Swaps in a minibinder for a Streptomyces RICIN domain-containing protein

The target is a RICIN domain-containing protein from Streptomyces: MEPSGDPVAKAAEVQGALPAPAATGPVTGSGGRCVDVTGGSSADGTALQLHPCNGTPAQAWTVPGDGTLRAYGKCMDVRGGAVADGTVVQLYQCNGTPAQAWTPLPDRTLRNVKSGRCLHAEGGSADGAKLLIRACTAGAEQQWKLPG

The starting minibinder: ESALERRARLPIKFYENGANHYERALRKLERGEEDDEEFGYTYDELEEEIEETIRIVNRLIRKYRRLGAPRRLIRRLYRLRRRLRRLLRRVNQ

Co-folded model of the target and the binder:
């Protein structure tokens, strides 16, 4: 029967030796907007965009601690594993490649491990601004707040 | 299991899945199958990805040895590196 009596206290006791739970929530960027899986489509290859934050699964990103960012159980991915400036960032089935590994840095950039380039919002905070990789500048289009 | 062990396990598992991915891609290439435009590798592309993954695994080995991770996790990383090196040799045959 029971659920634990005080969920917060009980969860802390049970999880005392466990790694921090994976955080799930929005990734916010330029203009306070959210990283969004375009059209709410979980299909491989779906482009990512900035969109007004709306609390839907298309904007719910899990940071499990393995270097990935995940929505719909899939990974934030640099299309085709390319390294060139301007390469589209997309949703793709997690496949264990460095194109899907991301390092959050102290300057609030999010660096792609394979390319060494940073997540960038093309066109700033406009609705539907496409996400791509670009040389890391730490400018406003590359400032990200992860959930947690 | 210590907090260090838990933190190390997740990236190790991720890159082990990467080795599975490379092996599947290599088998398609060895059969002469063309992949979909979005999901296919040439031999050169697969070689580059495996090499990059080996570099990452080397960094993880150095990191977790420095941090004092248990030998069983370090051995798991060495096994992963050995597997990736075998795949790389097959790519280059």
């Amino acid at each position: 029967m029971e659920p634990s009596g005080d969920p917060v206290a009980k969860a802390a006791e049970v999880q005392g030796a466990l790694p921090a739970p994976a955080a799930t929530g929005p990734v916010t960027g330029s203009g306070g907007r959210c990283v969004d899986v375009t059209g709410g489509s979980s299909a491989d290859g779906t482009a990512l965009q900035l969109h007004p934050c709306n609390g839907t699964p298309a904007q719910a990103w899990t940071v499990p601690g393995d270097g990935t960012l995940r929505a719909y159980g899939k990974c934030m991915d640099v299309r085709g594993g390319a390294v060139a400036d301007g390469t589209v960032v997309q949703l793709y089935q997690c496949n264990g490649t460095p194109a899907q590994a991301w390092t959050p840095l102290p300057d609030r950039t999010l660096r792609n491990v394979k390319s060494g380039r940073c997540l960038h919002a093309e066109g700033g905070s406009a609705d539907g601004a496409k996400l791509l990789i670009r040389a890391c500048t730490a400018g406003a289009e590359q400032q990200w707040k992860l959930p947690g | 299991e210590s907090a260090l062990e838990r933190r190390a396990r997740l990236p190790i598992k991720f890159y082990e899945n990467g080795a599975n991915h490379y092996e599947r891609a290599l088998r398609k290439l060895e059969r002469g199958e063309e992949d979909d435009e979005e999901f296919g590798y040439t031999y050169d592309e697969l070689e580059e990805e495996i090499e990059e993954t080996i570099r990452i695994v080397n960094r993880l080995i150095r990191k977790y040895r420095r941090l004092g991770a248990p030998r069983r996790l370090i051995r798991r990383l060495y096994r992963l590196r050995r597997r990736l090196r075998r795949l790389l040799r097959r790519v280059n045959q």

Nothing here is measured; every structure and outcome is a computed prediction.

Problem: Are the binder swaps E5A, N17K, E37D and F39Y together expected to increase affinity for the target?

Solution: Yes, an increase is expected, and this variant becomes the incumbent. In the binder's loop, Phe39 rests against target Tyr92 alone. In a shifted pose, Tyr39 also meets target Gly80, Gly81 and Ala99 and hydrogen-bonds to Asp77. Binder Lys17, like the asparagine before it, only grazes the target, and positions 5 and 37 make no lasting contact. The added hydroxyl is a plausible contributor, though the trial does not isolate it.

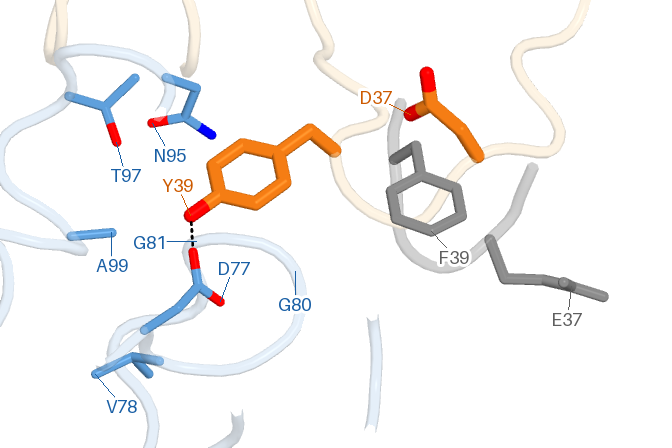
F39Y and E37D near target Asp77, Gly80 and Gly81, with old side chains gray, new ones orange and target residues blue. The close-ups each come from a single predicted structure, whose polar contacts are dashed; some don't hold up in repeat predictions, and the text doesn't count them.

Problem: Do F14Y, G18H, H21E and Y22K disrupt the binder's predicted association with the target?

Solution: Yes, severely. In the incumbent's first helix, Phe14 lies against target Thr68, Gly96 and Thr97, His21 and Tyr22 touch Thr97, and Gly18 skims Asn95 and Gly96. The variant cannot be placed reliably. Bulk at 18 or new charges beside target Thr97 may spoil this close fit.

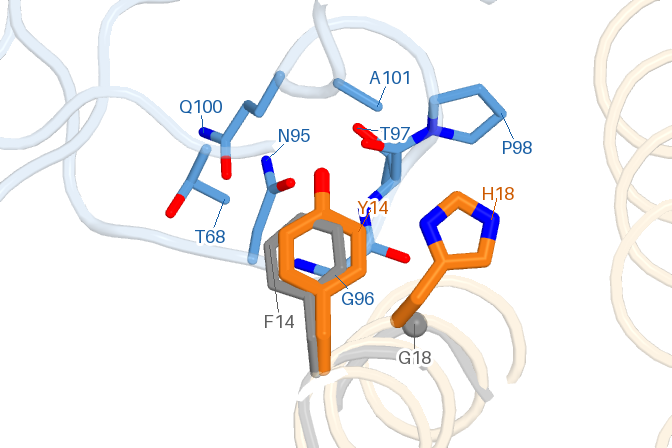
F14Y and G18H near target Thr68, Asn95, Gly96 and Thr97.

Problem: In what direction, if any, would Y39D, E49W, T53S and R59K move predicted binding?

Solution: It stays about level, and the incumbent remains. Binder Asp39 loses all the tyrosine's contacts. In the second helix, Trp49 gives up the glutamate's salt bridge to target Lys114 but spreads over Gly81, Thr97, Pro98, Ala99 and Lys114 as the pose shifts. Binder positions 53 and 59 remain peripheral. The tryptophan's broad ring may make up for the lost tyrosine.

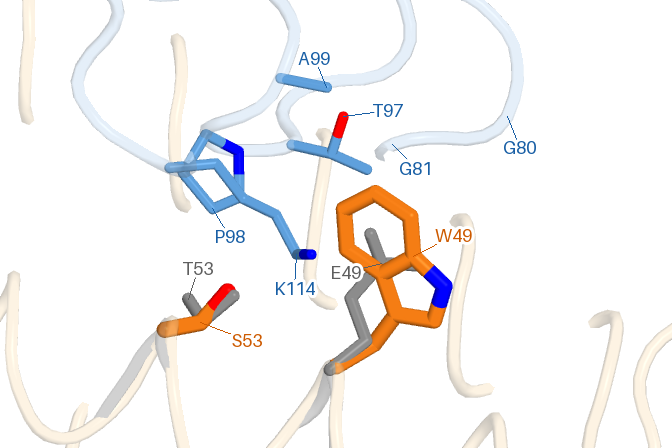
E49W and T53S near target Gly81, Pro98, Ala99 and Lys114.

Problem: Does Y39V give better predicted affinity than the incumbent has?

Solution: No, far poorer. Binder Tyr39 hydrogen-bonds to target Asp77 and covers the patch from Gly80 to Tyr92, whereas the valine variant finds no dependable binding position. Valine is short and lacks a hydroxyl. Since the Asp39 variant holds its ground, vacating this patch may be costly only when nothing, such as Trp49, compensates.

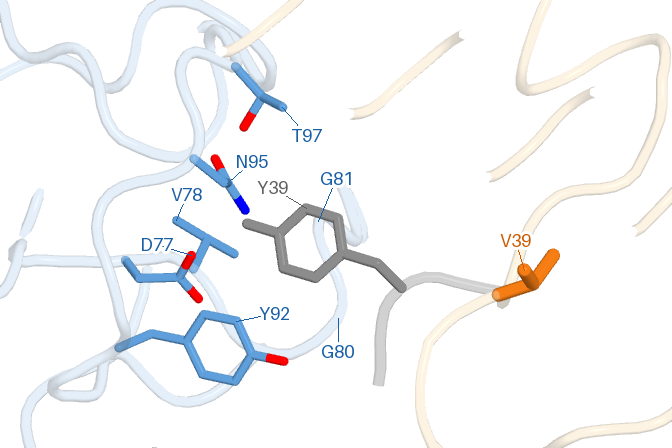
Y39V near target Asp77, Gly80, Gly81 and Tyr92.

Problem: Are R7E, F14Y, Y15F and E38D expected to increase affinity?

Solution: No; a large decrease is expected. In the incumbent, Arg7 hydrogen-bonds to the backbone of target Leu18, and Glu38 to target Gln90 and the Gly80 backbone. Binder Phe14 sits against the target and Tyr15 brushes it. The variant has no credible placement. Reversing the charge at 7 or shortening the reach at 38 could break those bonds, but no single swap can be blamed.

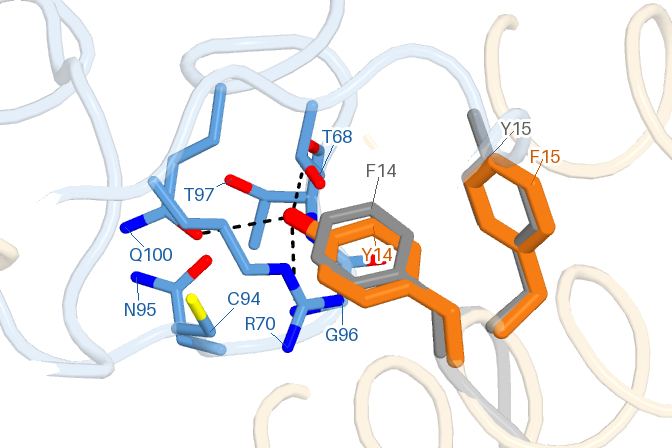
F14Y and Y15F near target Thr68, Gly96, Thr97 and Gln100.

Problem: Does R59S disrupt the predicted association?

Solution: No, association is essentially unaffected, and the incumbent stands. Arg59, in the binder's second helix, only brushes target Glu2, and serine has no steady partner, so there seems little to lose. A salt bridge appears between binder Glu38 and target Arg79 without changing the result.

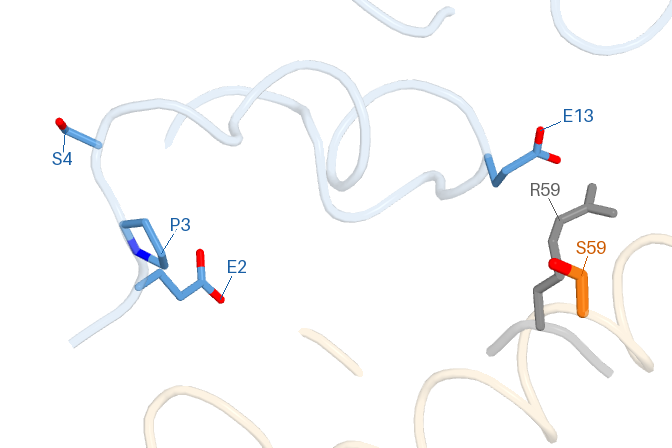
R59S near target Glu2, Pro3 and Ser4.

Problem: In what direction, if any, would I56L move predicted binding?

Solution: Sharply downward. Ile56, in the binder's second helix, rests on target Pro98, while the leucine variant cannot be docked with any certainty. The two side chains are equally large and similarly hydrophobic, so branching close to the backbone may matter here. The contacts alone do not explain so large a drop.

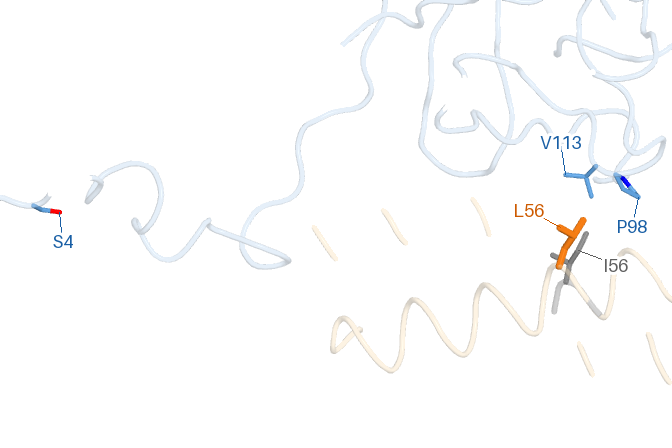
I56L near target Pro98 and Val113.

Problem: Does P11K give better predicted affinity than the incumbent has?

Solution: Yes, far better, and it is the new incumbent. Binder Pro11 hardly reaches target Asp66, while Lys11 settles against it. The pose shifts: binder Lys17 gains target Cys94, although binder Tyr39 and Glu49 shed some contacts. Removing a proline probably regularizes the first helix, and a positive charge should suit the nearby aspartate, though no salt bridge is seen.

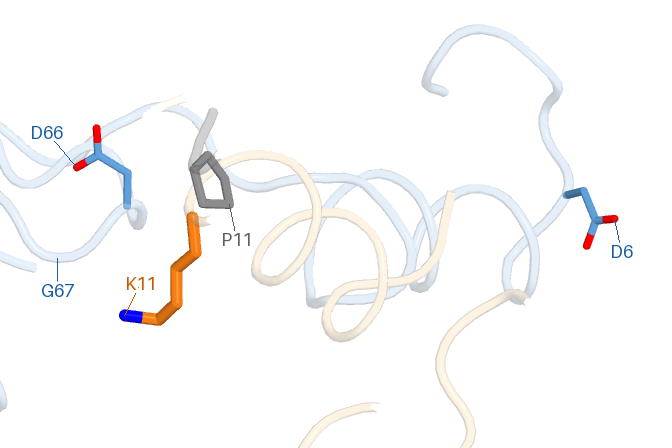
P11K near target Asp6, Asp66 and Gly67.

Problem: Are R6Y, R7L, L10D and H21T expected to increase affinity?

Solution: No; a decrease is expected. Binder Leu10 lies against target Gly65 and Asp66, whereas Asp10 keeps only Asp66, putting like charges together. That may outweigh binder Leu7's closer contact with target Gly65 and binder Thr21's new hydrogen bond to the target Asn95 backbone. Binder Tyr6 loses the arginine's faint touch on target Pro64.

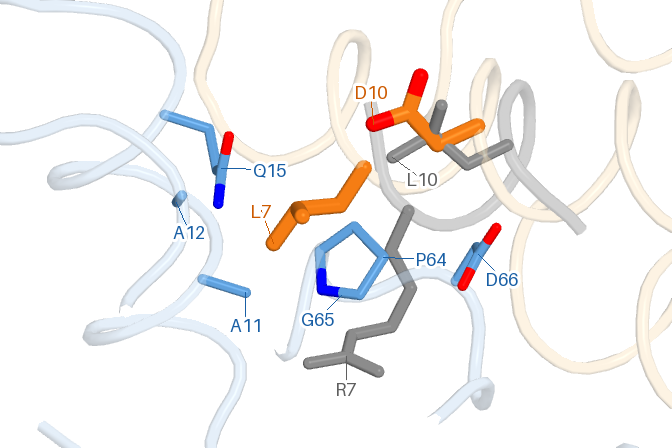
L10D and R7L near target Pro64, Gly65 and Asp66.

Problem: Do K11G, K17Y, G18Q and E38F disrupt the predicted association?

Solution: Yes, badly. In the incumbent, Lys11 meets target Asp66, Lys17 meets Cys94 and Asn95, Gly18 lies near Gly96, and Glu38 leans on Tyr92. No trustworthy complex emerges for the variant. Glycine at 11 may loosen the helix, glutamine at 18 may crowd the target, and phenylalanine at 38 has no polar group to offer; their effects cannot be separated.

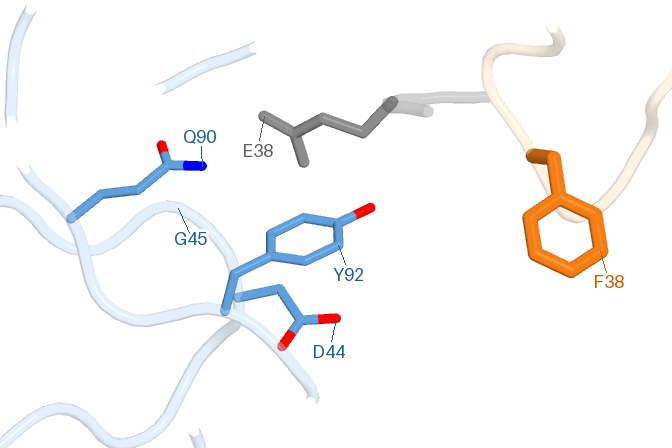
E38F near target Gln90 and Tyr92.

Problem: In what direction, if any, would K17N move predicted binding?

Solution: In neither direction, so the incumbent keeps Lys17. That lysine rests against target Cys94 and Asn95, while the restored asparagine only skims Asn95 and Gly96. The extra contact seems worth little, which suggests that N17K is not the main source of the first trial's gain.

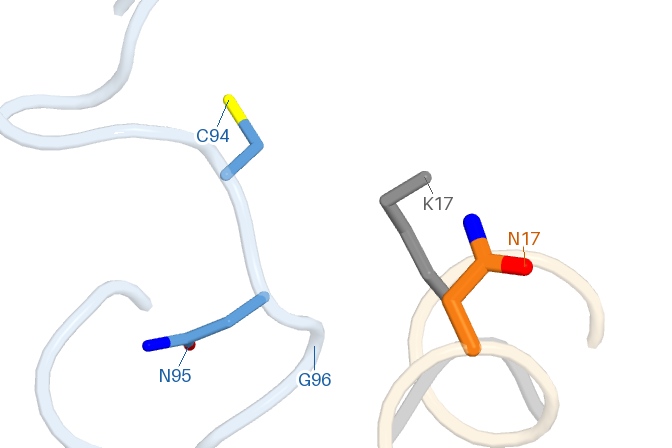
K17N near target Cys94, Asn95 and Gly96.

Problem: Does E52L give better predicted affinity than the incumbent has?

Solution: Yes, better, and the swap is carried forward. Glu52, in the binder's second helix, scarcely contacts target Pro98 and Lys114. Leu52 nestles against both, and binder Glu49 regains contact with Lys114. A proline ring and a lysine's hydrocarbon stem form a nonpolar surface that probably suits leucine better than a carboxylate.

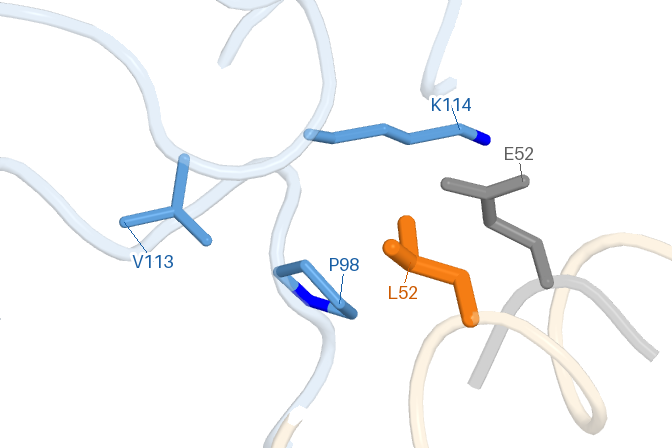
E52L near target Pro98, Val113 and Lys114.

Problem: Is A3L expected to increase affinity?

Solution: No; no real change is expected, and the incumbent stays. At the start of the binder's first helix, Ala3 grazes target Ala17, and Leu3 just as lightly grazes Leu18 and Pro19. The larger side chain apparently buries too little to matter.

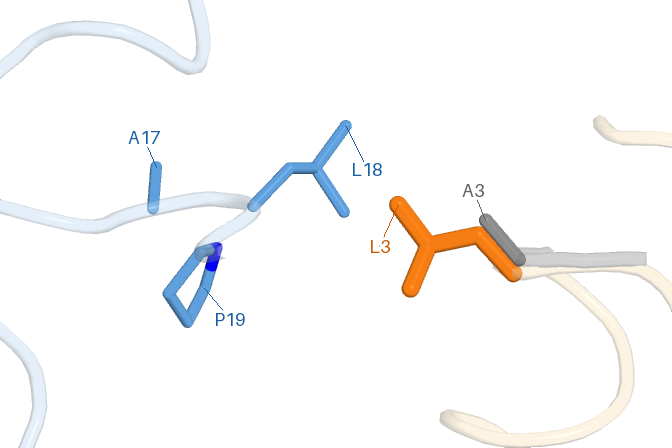
A3L near target Ala17, Leu18 and Pro19.

Problem: Do K11L, F14Y, Y39F and T53L disrupt the predicted association?

Solution: Yes, association is weakened. Binder Tyr14 adds hydrogen bonds to target Gln100 and the backbone of Gly96 and Thr97, so tyrosine can fit here. Binder Leu11 keeps target Asp66 and adds Gln15, but has no charge. Binder Phe39 loses the hydrogen bond to target Asp77, retaining only Gly80 and Tyr92, and binder Leu53 drifts clear of target Pro98. Losing the hydroxyl at 39 and the charge at 11 may outweigh the gains.

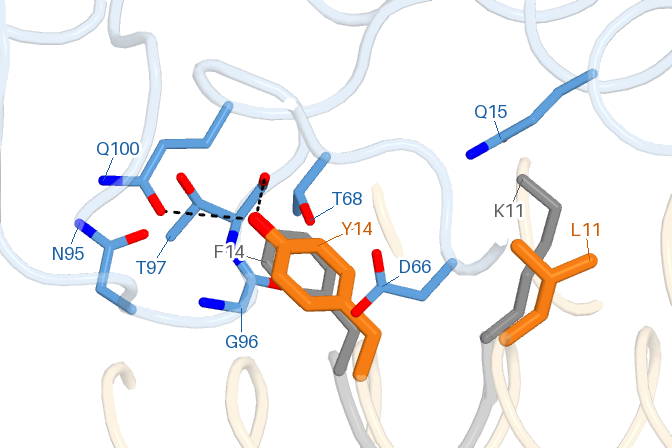
F14Y and K11L near target Gln15, Asp66, Gly96, Thr97 and Gln100.

Problem: In what direction, if any, would F14I, Y15G, Y39H and E49D move predicted binding?

Solution: Downward. Binder Ile14 picks up target Asp66 but loses Thr97 and Gln100, and binder Gly15 gives up the tyrosine's light contacts. Binder His39 still hydrogen-bonds to target Asp77 but misses Gly81, Thr97 and Ala99, while binder Asp49 preserves the salt bridge to target Lys114. With these polar links intact, reduced coverage by smaller side chains is a likely cause.

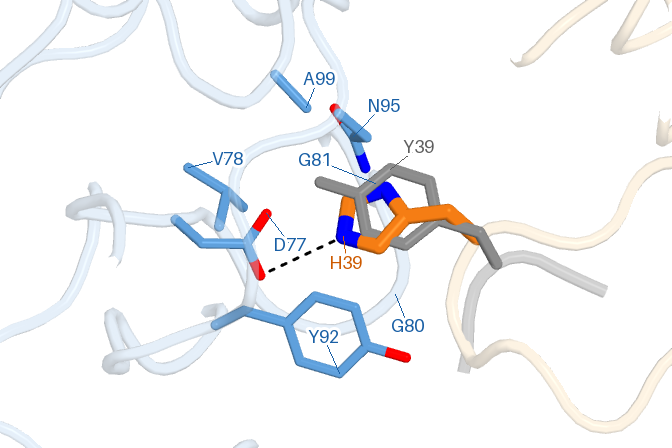
Y39H near target Asp77, Gly80 and Tyr92.

Problem: Does R59M give better predicted affinity than the incumbent has?

Solution: No, about equal, so the swap is not kept. Binder Arg59 only brushes target Met1, and methionine makes no lasting contact. As with lysine and serine, the position seems too peripheral to count.

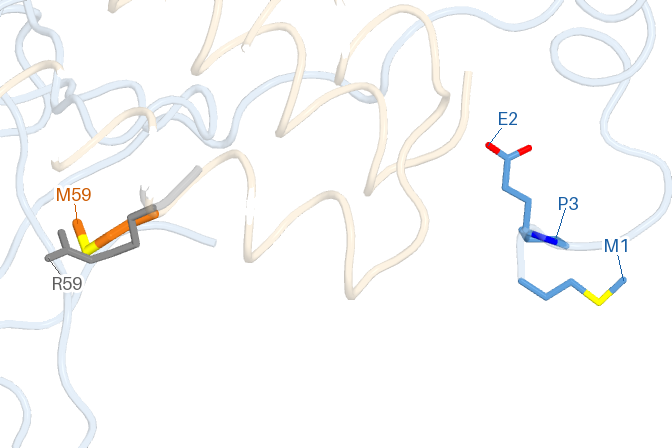
R59M near target Met1, Glu2 and Pro3.

The best design overall carries E5A, P11K, N17K, E37D, F39Y and E52L. Its interface is modelled with confidence, and it is predicted to bind far better than the start: ESALARRARLKIKFYEKGANHYERALRKLERGEEDDDEYGYTYDELEEEIELTIRIVNRLIRKYRRLGAPRRLIRRLYRLRRRLRRLLRRVNQ

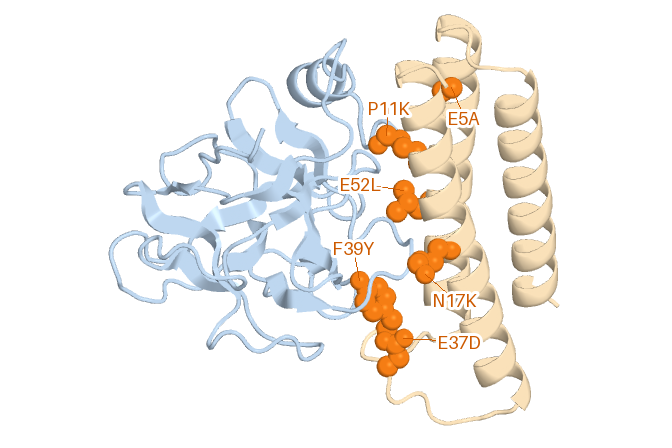
The final complex, with the target pale blue, the binder pale orange and side chains that differ from the start as orange spheres.

The predictions favor a binder that surrounds the target's loop from Cys94 to Ala99. On the binder's first helix, they favor lysine rather than proline at 11 and leucine at 10, both facing target Asp66, and phenylalanine at 14 over target Thr68, Gly96 and Thr97. In the binder's loop, they favor tyrosine at 39, whose ring covers target Gly80, Gly81 and Tyr92 and whose hydroxyl can pair with Asp77, with Asp37 and Glu38 hydrogen-bonding to Tyr92 alongside. On the second helix, they favor leucine at 52 and isoleucine at 56 against target Pro98, with Glu49 pairing with target Lys114.

The clearest swaps to avoid are valine at binder position 39 and leucine at 56. Acid at 10, bulk at 18 and replacement of Glu38 are also suspect, though tested only alongside other swaps. The changes tried at 3 and 59, and the choice between lysine and asparagine at 17, make little predicted difference.